Side-chain swaps in a nanobody against myosin heavy chain 11

The surface of myosin heavy chain 11 that this nanobody covers is made of helical segments, a short strand and neighbouring loops, with nonpolar side chains lying among charged and polar ones. All structures and binding outcomes described here come from computation, not measurement.

The target sequence is: MAQKDQLSDDEKFLFVDKNFINNPVAQADWAAKKLVWVPSEKQGFEAASIKEEKGDEVIVELVENGKKVTVGKDDIQKMNPPKFSKVEDMAELTCLNEASVLHNLRERYFSGLIYTYSGLFCVVVNPYKQLPIYSEKIIEMYKGKKRHEMPPHIYAIADTAYRSMLQDREDQSILCTGESGAGKTENTKKVIQYLAMVASSHKGKKDTSITVSGRSCPLAATWQMGLGLEG

The starting nanobody is: QVQLQESGGGLVQAGGSLRLSCAASGRTSRIKGMGWYRQAPGKERELVATIIDGFILTYADSVRGRFTIARDNAKNTVYLQMNSLNPEDTAVYYCNALAYDPERGGIVDYWGQGTQVTVSS

Predicted complex (target, then binder):
Amino acid sequence: MAQKDQLSDDEKFLFVDKNFINNPVAQADWAAKKLVWVPSEKQGFEAASIKEEKGDEVIVELVENGKKVTVGKDDIQKMNPPKFSKVEDMAELTCLNEASVLHNLRERYFSGLIYTYSGLFCVVVNPYKQLPIYSEKIIEMYKGKKRHEMPPHIYAIADTAYRSMLQDREDQSILCTGESGAGKTENTKKVIQYLAMVASSHKGKKDTSITVSGRSCPLAATWQMGLGLEG
Amino acid sequence: QVQLQESGGGLVQAGGSLRLSCAASGRTSRIKGMGWYRQAPGKERELVATIIDGFILTYADSVRGRFTIARDNAKNTVYLQMNSLNPEDTAVYYCNALAYDPERGGIVDYWGQGTQVTVSS
Repeated sequence: MAQKDQLSDDEKFLFVDKNFINNPVAQADWAAKKLVWVPSEKQGFEAASIKEEKGDEVIVELVENGKKVTVGKDDIQKMNPPKFSKVEDMAELTCLNEASVLHNLRERYFSGLIYTYSGLFCVVVNPYKQLPIYSEKIIEMYKGKKRHEMPPHIYAIADTAYRSMLQDREDQSILCTGESGAGKTENTKKVIQYLAMVASSHKGKKDTSITVSGRSCPLAATWQMGLGLEG
Repeated sequence: QVQLQESGGGLVQAGGSLRLSCAASGRTSRIKGMGWYRQAPGKERELVATIIDGFILTYADSVRGRFTIARDNAKNTVYLQMNSLNPEDTAVYYCNALAYDPERGGIVDYWGQGTQVTVSS
């Protein structure tokens, strides 16, 4: 199997580069330095190593510049080992906290990966541009696949709902949530377009339906994690 | 290309009913699905209902049980029967068609101009 050419121009927006995940130097550095997340005005959070703990305060050394700062113990968030970098499902993180979730989404987004699972939800980070991951080729890649067999995509949610509707003869429900303007309508359209493509290969008449639920969540902490679908 | 013409909007009292119609013309043989979206002032456009390939029905949760979508294939027309209307249903309703575009190898959207539905209390 050819390593360099396994990811076509469209596939690079879906699949993680496997060579990045297995970095033994990063794993050793994480373990040796006792790395954690601390608050950063510039970046929201930043990496630091724990140097001394005094009651409710901790002295840490910032990785970027080597400066020692004092932070409250409750402001420190545990960092996952590097082998969990860019995980496809954040429910698999060893340390599930705000900094680790945001870091995983950020790392995936900078790699062009806008979909990430979080348990039953598919979190979408709006790229504000067209990506080449909605073609007929991509639809065919997800058709009939189980969720774990393909990288995160809204098509996996749609296909699961479609297959369950046909096989179980039961109505299905897809929940989409997020702040207004987060892309709920665009993601709903992607689901409907997927169904229009896969249904063209079926000619049965059935009295079944797929319900799409939309909910607004005005909480500021949820806006960029905004769109999840639930089957 | 596909052109869409809506009709049937208007003013109705809460609890009342309306029936929207949308006729498609042009290259209608490529249409895989038709449906309705709506947009209230200050809100984003949202799904109401679609009918795909004549048998897959999708509904927004807020309208399920009150609205019924149906298609007359002979007339390339989709209907939205809206019952038990409430003021929150007030919006511009847009007809949508999903058509296969062989140049792109995928589905593209076509939209109507919209029809106003106003539900008074």

Numbering is sequential along each chain and follows no antibody scheme. At the start, the binder's CDR2 meets the target's Y162, M165, I192, L195 and A196, and its backbone pairs with the strand at I210 and V212. CDR3 reaches the target's E136, K189, Q193 and M197. Every swap is in the nanobody, and each variant is compared with the working design, the best so far.

The variant K32R+D53S+I56L is predicted to boost binding. In CDR2, L56 keeps the isoleucine's contacts with the target's Y162 and M165 and adds L195 and I210, perhaps because leucine branches farther from the backbone. S53 sheds a charge while still brushing the target's A199 and S200, and R32 in CDR1 grazes M197 as well as A196. No swap can be credited alone, and all three enter the working design.

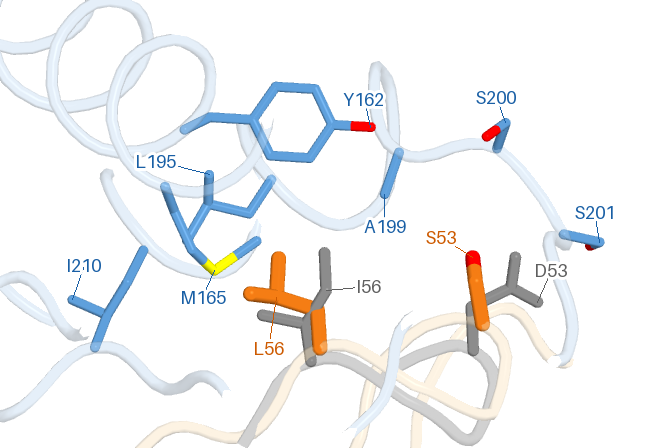
I56L and D53S near the target's Y162, M165, L195 and S200, with old side chains gray, new ones orange and target residues blue. Throughout, dashed lines are the polar contacts of just the one model drawn; the text counts only contacts that most of the models share.

L57T makes no appreciable difference to the score. Leucine and threonine both hydrogen-bond to the target's I210 through the backbone, which probably makes the side chain secondary. The working design keeps L57.

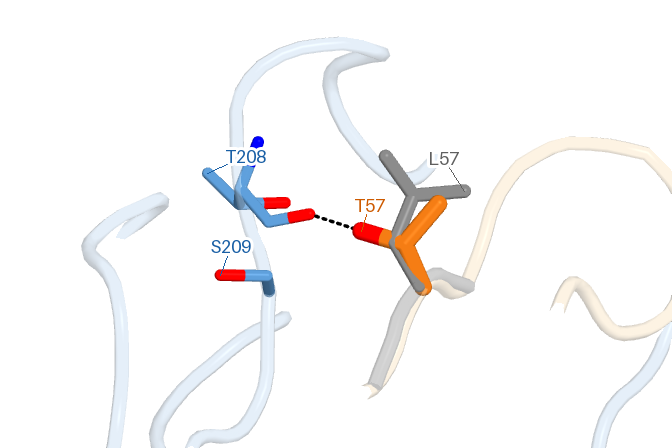
L57T beside the target's T208 and S209.

One position along, T58I is superior by the score. Threonine lightly touches the target's I192, L195 and I210, and isoleucine extends this light contact to V212. These neighbours are all aliphatic, so trading a hydroxyl for hydrocarbon while keeping the branched shape plausibly suits them. The gain belongs to this swap alone, and it is carried forward.

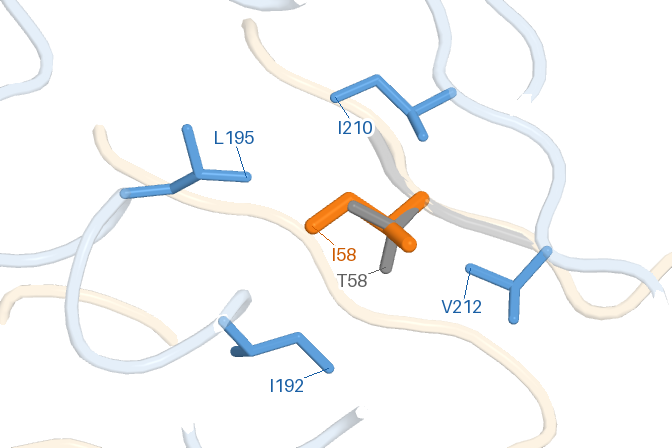
T58I among the target's I192, L195, I210 and V212.

I52V+F55G+Y100R+G106I is also expected to help. In CDR3, R100 turns a hydrogen bond with the target's E136 into a salt bridge, and I106 gains contact with S135. In CDR2, V52 keeps the target's A196 but loses L195, while G55 gives up the ring's contacts with S201 and G204. The binder's G54 now bonds to the backbone of the target's S200, so a smaller, more flexible loop may settle more easily. All four swaps are kept, their separate contributions unresolved.

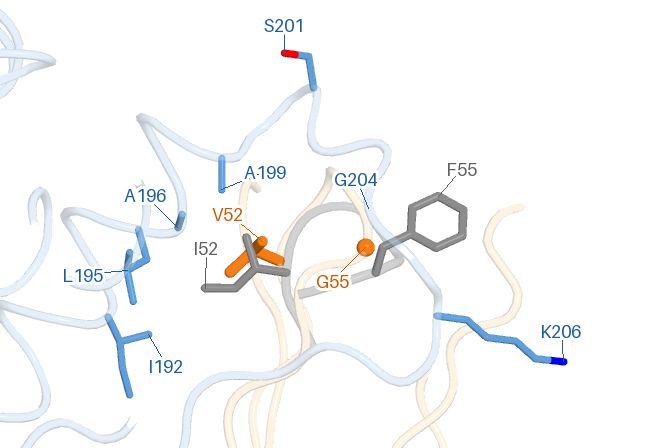
F55G and I52V near the target's L195, A196, S201 and G204.

With S53D+G54F+L98E+D109I, predicted binding diminishes sharply. No reliable pose emerges, so only the old contacts offer clues. L98E puts a charge where leucine lay against the target's I192 and Q193, and D109I removes the salt bridge partner of K189. The other swaps add charge and bulk beside the target's S200. Any of these could contribute, and none is adopted.

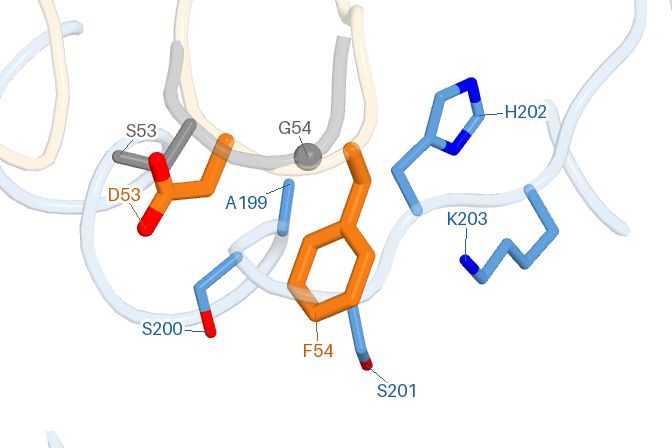
G54F and S53D, laid onto the earlier design's pose, near the target's A199, S200 and H202.

G54T leaves the score essentially level. Glycine's backbone bond to the target's S200 gives way to a bond with the A199 backbone and packing along A199, S200 and S201. The exchange appears even, suggesting that glycine is not obligatory here, though the working design retains it.

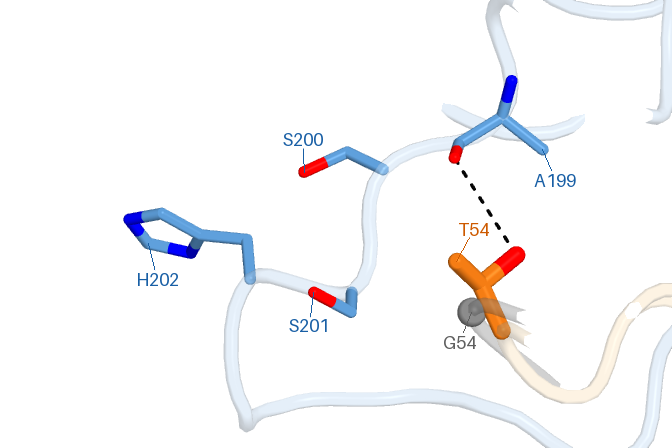
G54T alongside the target's A199, S200 and S201.

R32F+V52F+Y59F+I107V is far inferior by the score. F32 adds the target's M197 and F52 adds I192 and L195, while F59 preserves the tyrosine's contacts and V107 loses E136. Meanwhile the binder's T50, G54 and L56 lose contacts with the target's I192, S200 and L195, respectively. The rings at 32 and 52 may crowd the helix and displace their neighbours. The variant is dropped.

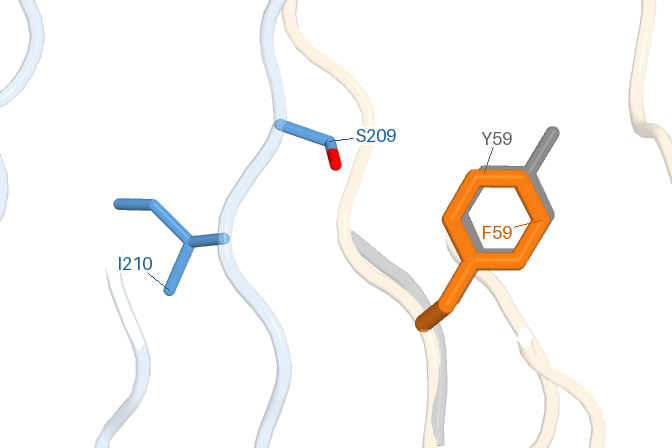
Y59F next to the target's S209 and I210.

The score hardly moves for R30G+A99H+R100Y. Positions 30 and 99 make no stable contact with the target before or after. Y100 replaces the salt bridge to the target's E136 with a hydrogen bond and packing, and still touches M197. Either a long charged side chain or a polar aromatic one therefore seems to serve, and R100 stays.

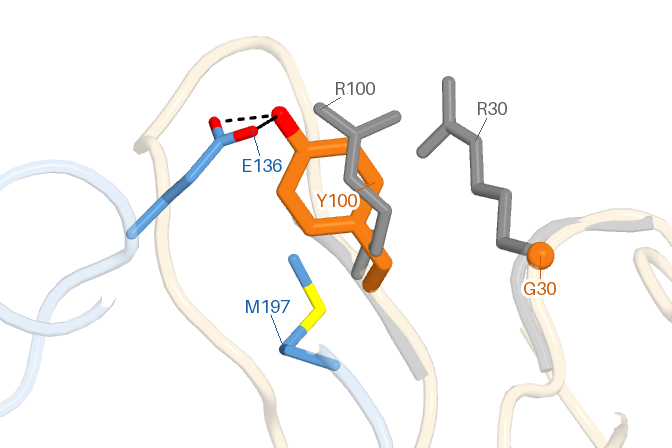
R100Y and R30G, shown with the target's E136 and M197.

L57E is predicted neither to help nor to hurt. The backbone bond to the target's I210 persists, and the glutamate forms no salt bridge. As with threonine, the backbone seems to do the work, and the swap is not kept.

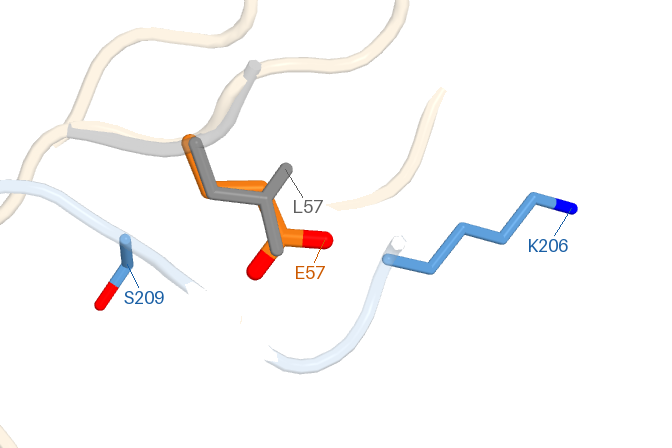
L57E near the target's K206 and S209.

Y59F+L98F+I106P is expected to hurt binding. F59 again retains its contacts, and F98 adds the target's A196 to I192 and Q193. P106 loses S135 and only skims Y134, while the binder's R32 loses A196. A ring at 98 or a rigid proline at 106 may disturb the fit of CDR3, but the two cannot be separated. The working design stands.

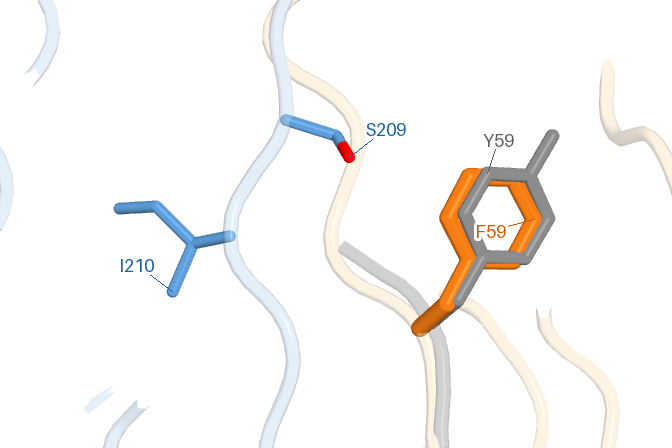
Y59F with the target's S209 and I210.

L57E+Y59S+I107T scores on a par with the working design. E57 and S59 maintain the backbone pairing with the target's I210 and V212, although serine gives up packing on S209. T107 keeps Q193 but loses E136 and M197, and the binder's R64 loses its hold on S209 and T211. These contacts appear dispensable in this setting, but the swaps bring no gain and are left out.

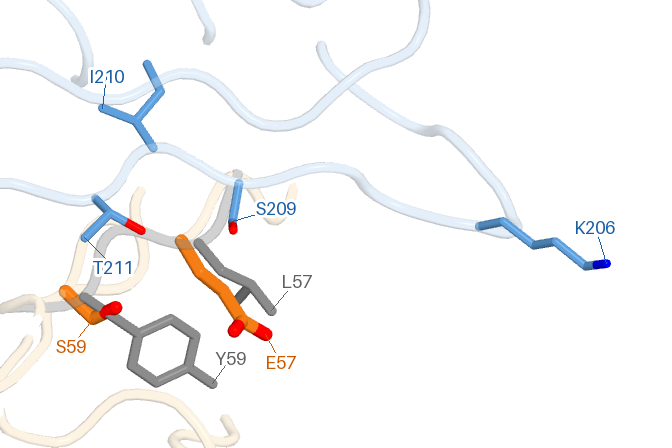
Y59S and L57E along the target's S209, I210 and T211.

Nor does S53T+G54K+Y59V shift predicted binding much. T53 brushes the target's A199 instead of S200, and K54 rests against S200 without glycine's backbone bond. V59 loses S209 but still pairs with the strand, further evidence that this position needs no ring. None of the swaps is retained.

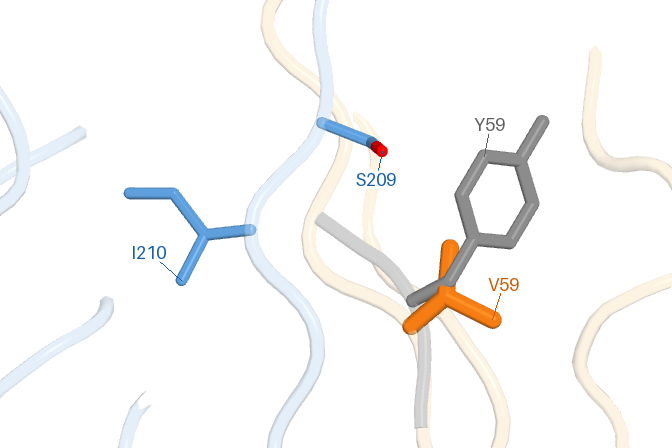
Y59V beside the target's S209 and I210.

For L56V+L57F+Y59F+I107V, the score is again about even. The shorter V56 holds the target's Y162 and M165 but loses L195, A199, H202 and I210, while F57 gains D207 and S209, possibly in compensation. F59 keeps its contacts and V107 loses E136. Since these last two swaps are tolerated here, suspicion in the earlier variants containing them falls on the accompanying swaps. The working design is unchanged.

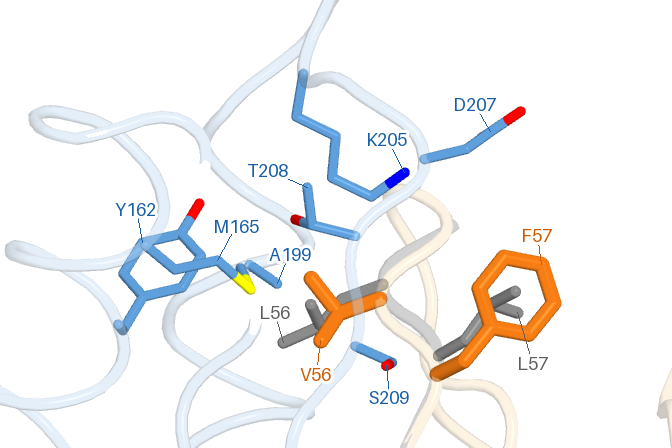
L56V and L57F near the target's Y162, M165, D207 and S209.

V52R+I58M+G105T+I107V is predicted to diminish binding greatly. The complex cannot be modelled with confidence. V52R brings a long, charged side chain to a site against the target's A196, and I58M removes a branched one from I192 and L195. G105T may constrain a backbone that was bonded to the target's E136. Each is a plausible cause, and the variant is discarded.

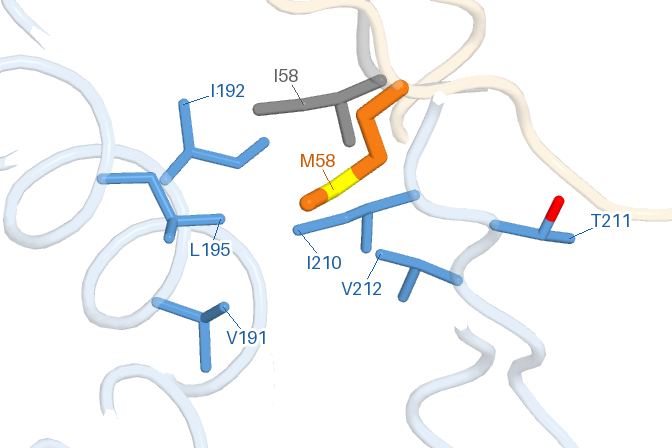
I58M, laid onto the earlier design's pose, among the target's I192, L195, I210 and V212.

G55L+G105Q+I107W is inferior by the score. L55 makes only glancing contacts with the target's H202, T208 and I210. Q105 loses glycine's backbone bond to E136, and W107 trades E136 for A196. Added bulk may loosen CDR3 from E136, although the swap in CDR2 could also contribute. Both glycines and I107 remain.

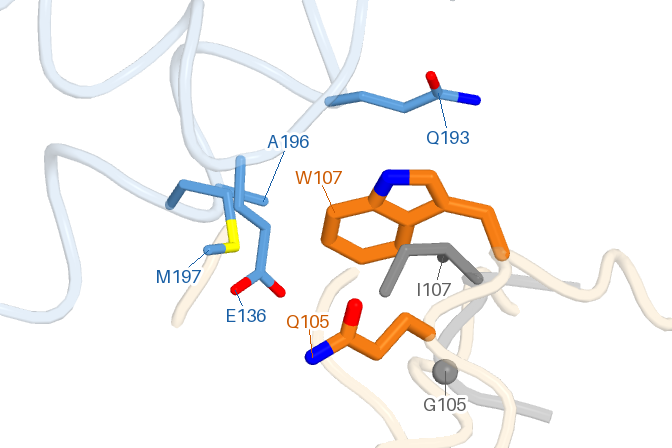
I107W and G105Q near the target's E136, Q193, A196 and M197, with the old binder laid onto the new pose.

L56S+L57I+I58Y+I107G is expected to hurt severely. No dependable pose is found. Serine removes the hydrocarbon that lay against the target's Y162, M165 and L195, tyrosine may be too large beside I192, and glycine leaves no side chain for Q193 and M197. Given the tolerance at position 57, these three are likelier causes than L57I. The variant is rejected.

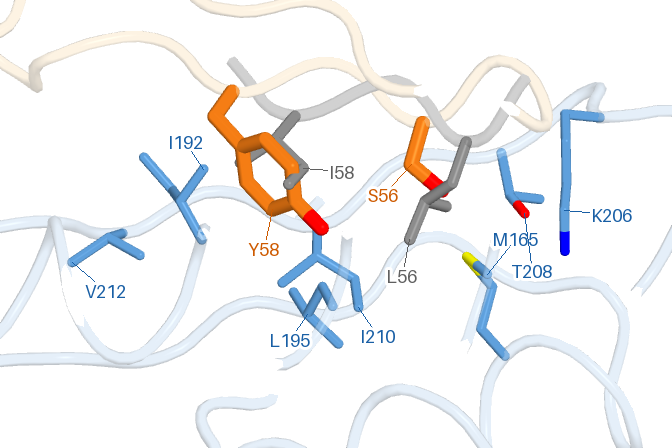
L56S and I58Y near the target's M165, I192, L195 and I210.

The best design overall carries K32R+I52V+D53S+F55G+I56L+T58I+Y100R+G106I. It is far superior to the start by the score, and its interface is predicted with confidence.

Its sequence is: QVQLQESGGGLVQAGGSLRLSCAASGRTSRIRGMGWYRQAPGKERELVATIVSGGLLIYADSVRGRFTIARDNAKNTVYLQMNSLNPEDTAVYYCNALARDPERGIIVDYWGQGTQVTVSS

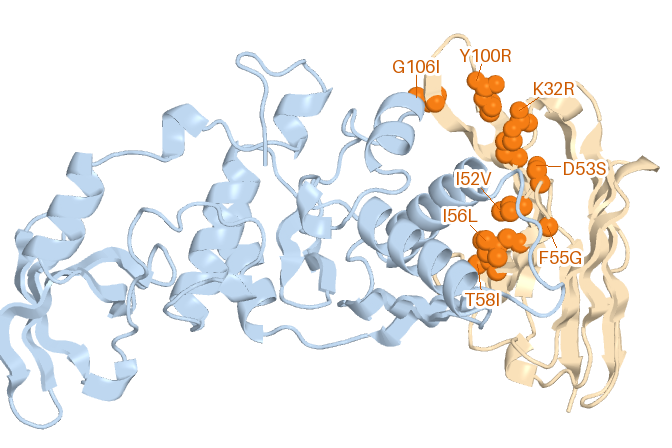
The final complex, with the target pale blue, the binder pale orange and side chains that differ from the start as orange spheres.

For this target, the predictions favor medium-sized aliphatic side chains on the nonpolar patch: leucine or valine at binder position 56 against Y162 and M165, and isoleucine at 58 against I192 and L195, the only swap shown to improve the score by itself. V52 and L98 cover the same helix, though their importance is inferred from combined swaps. Binder positions 57 and 59 pair with the target's I210 and V212 through the backbone, as D61 does with V212, and 57 and 59 accept varied side chains.

Around this core, the favored design pairs the binder's R64 with the target's D171, and D109 with K189. It meets the target's E136 with arginine at 100, where tyrosine also serves, and with the backbone of G105. The predictions discourage combinations that put bulk or charge at 52 or 98, replace G105, set a ring at 58 or strip the hydrocarbon from 56. Extra contacts from larger side chains do not by themselves improve predicted binding.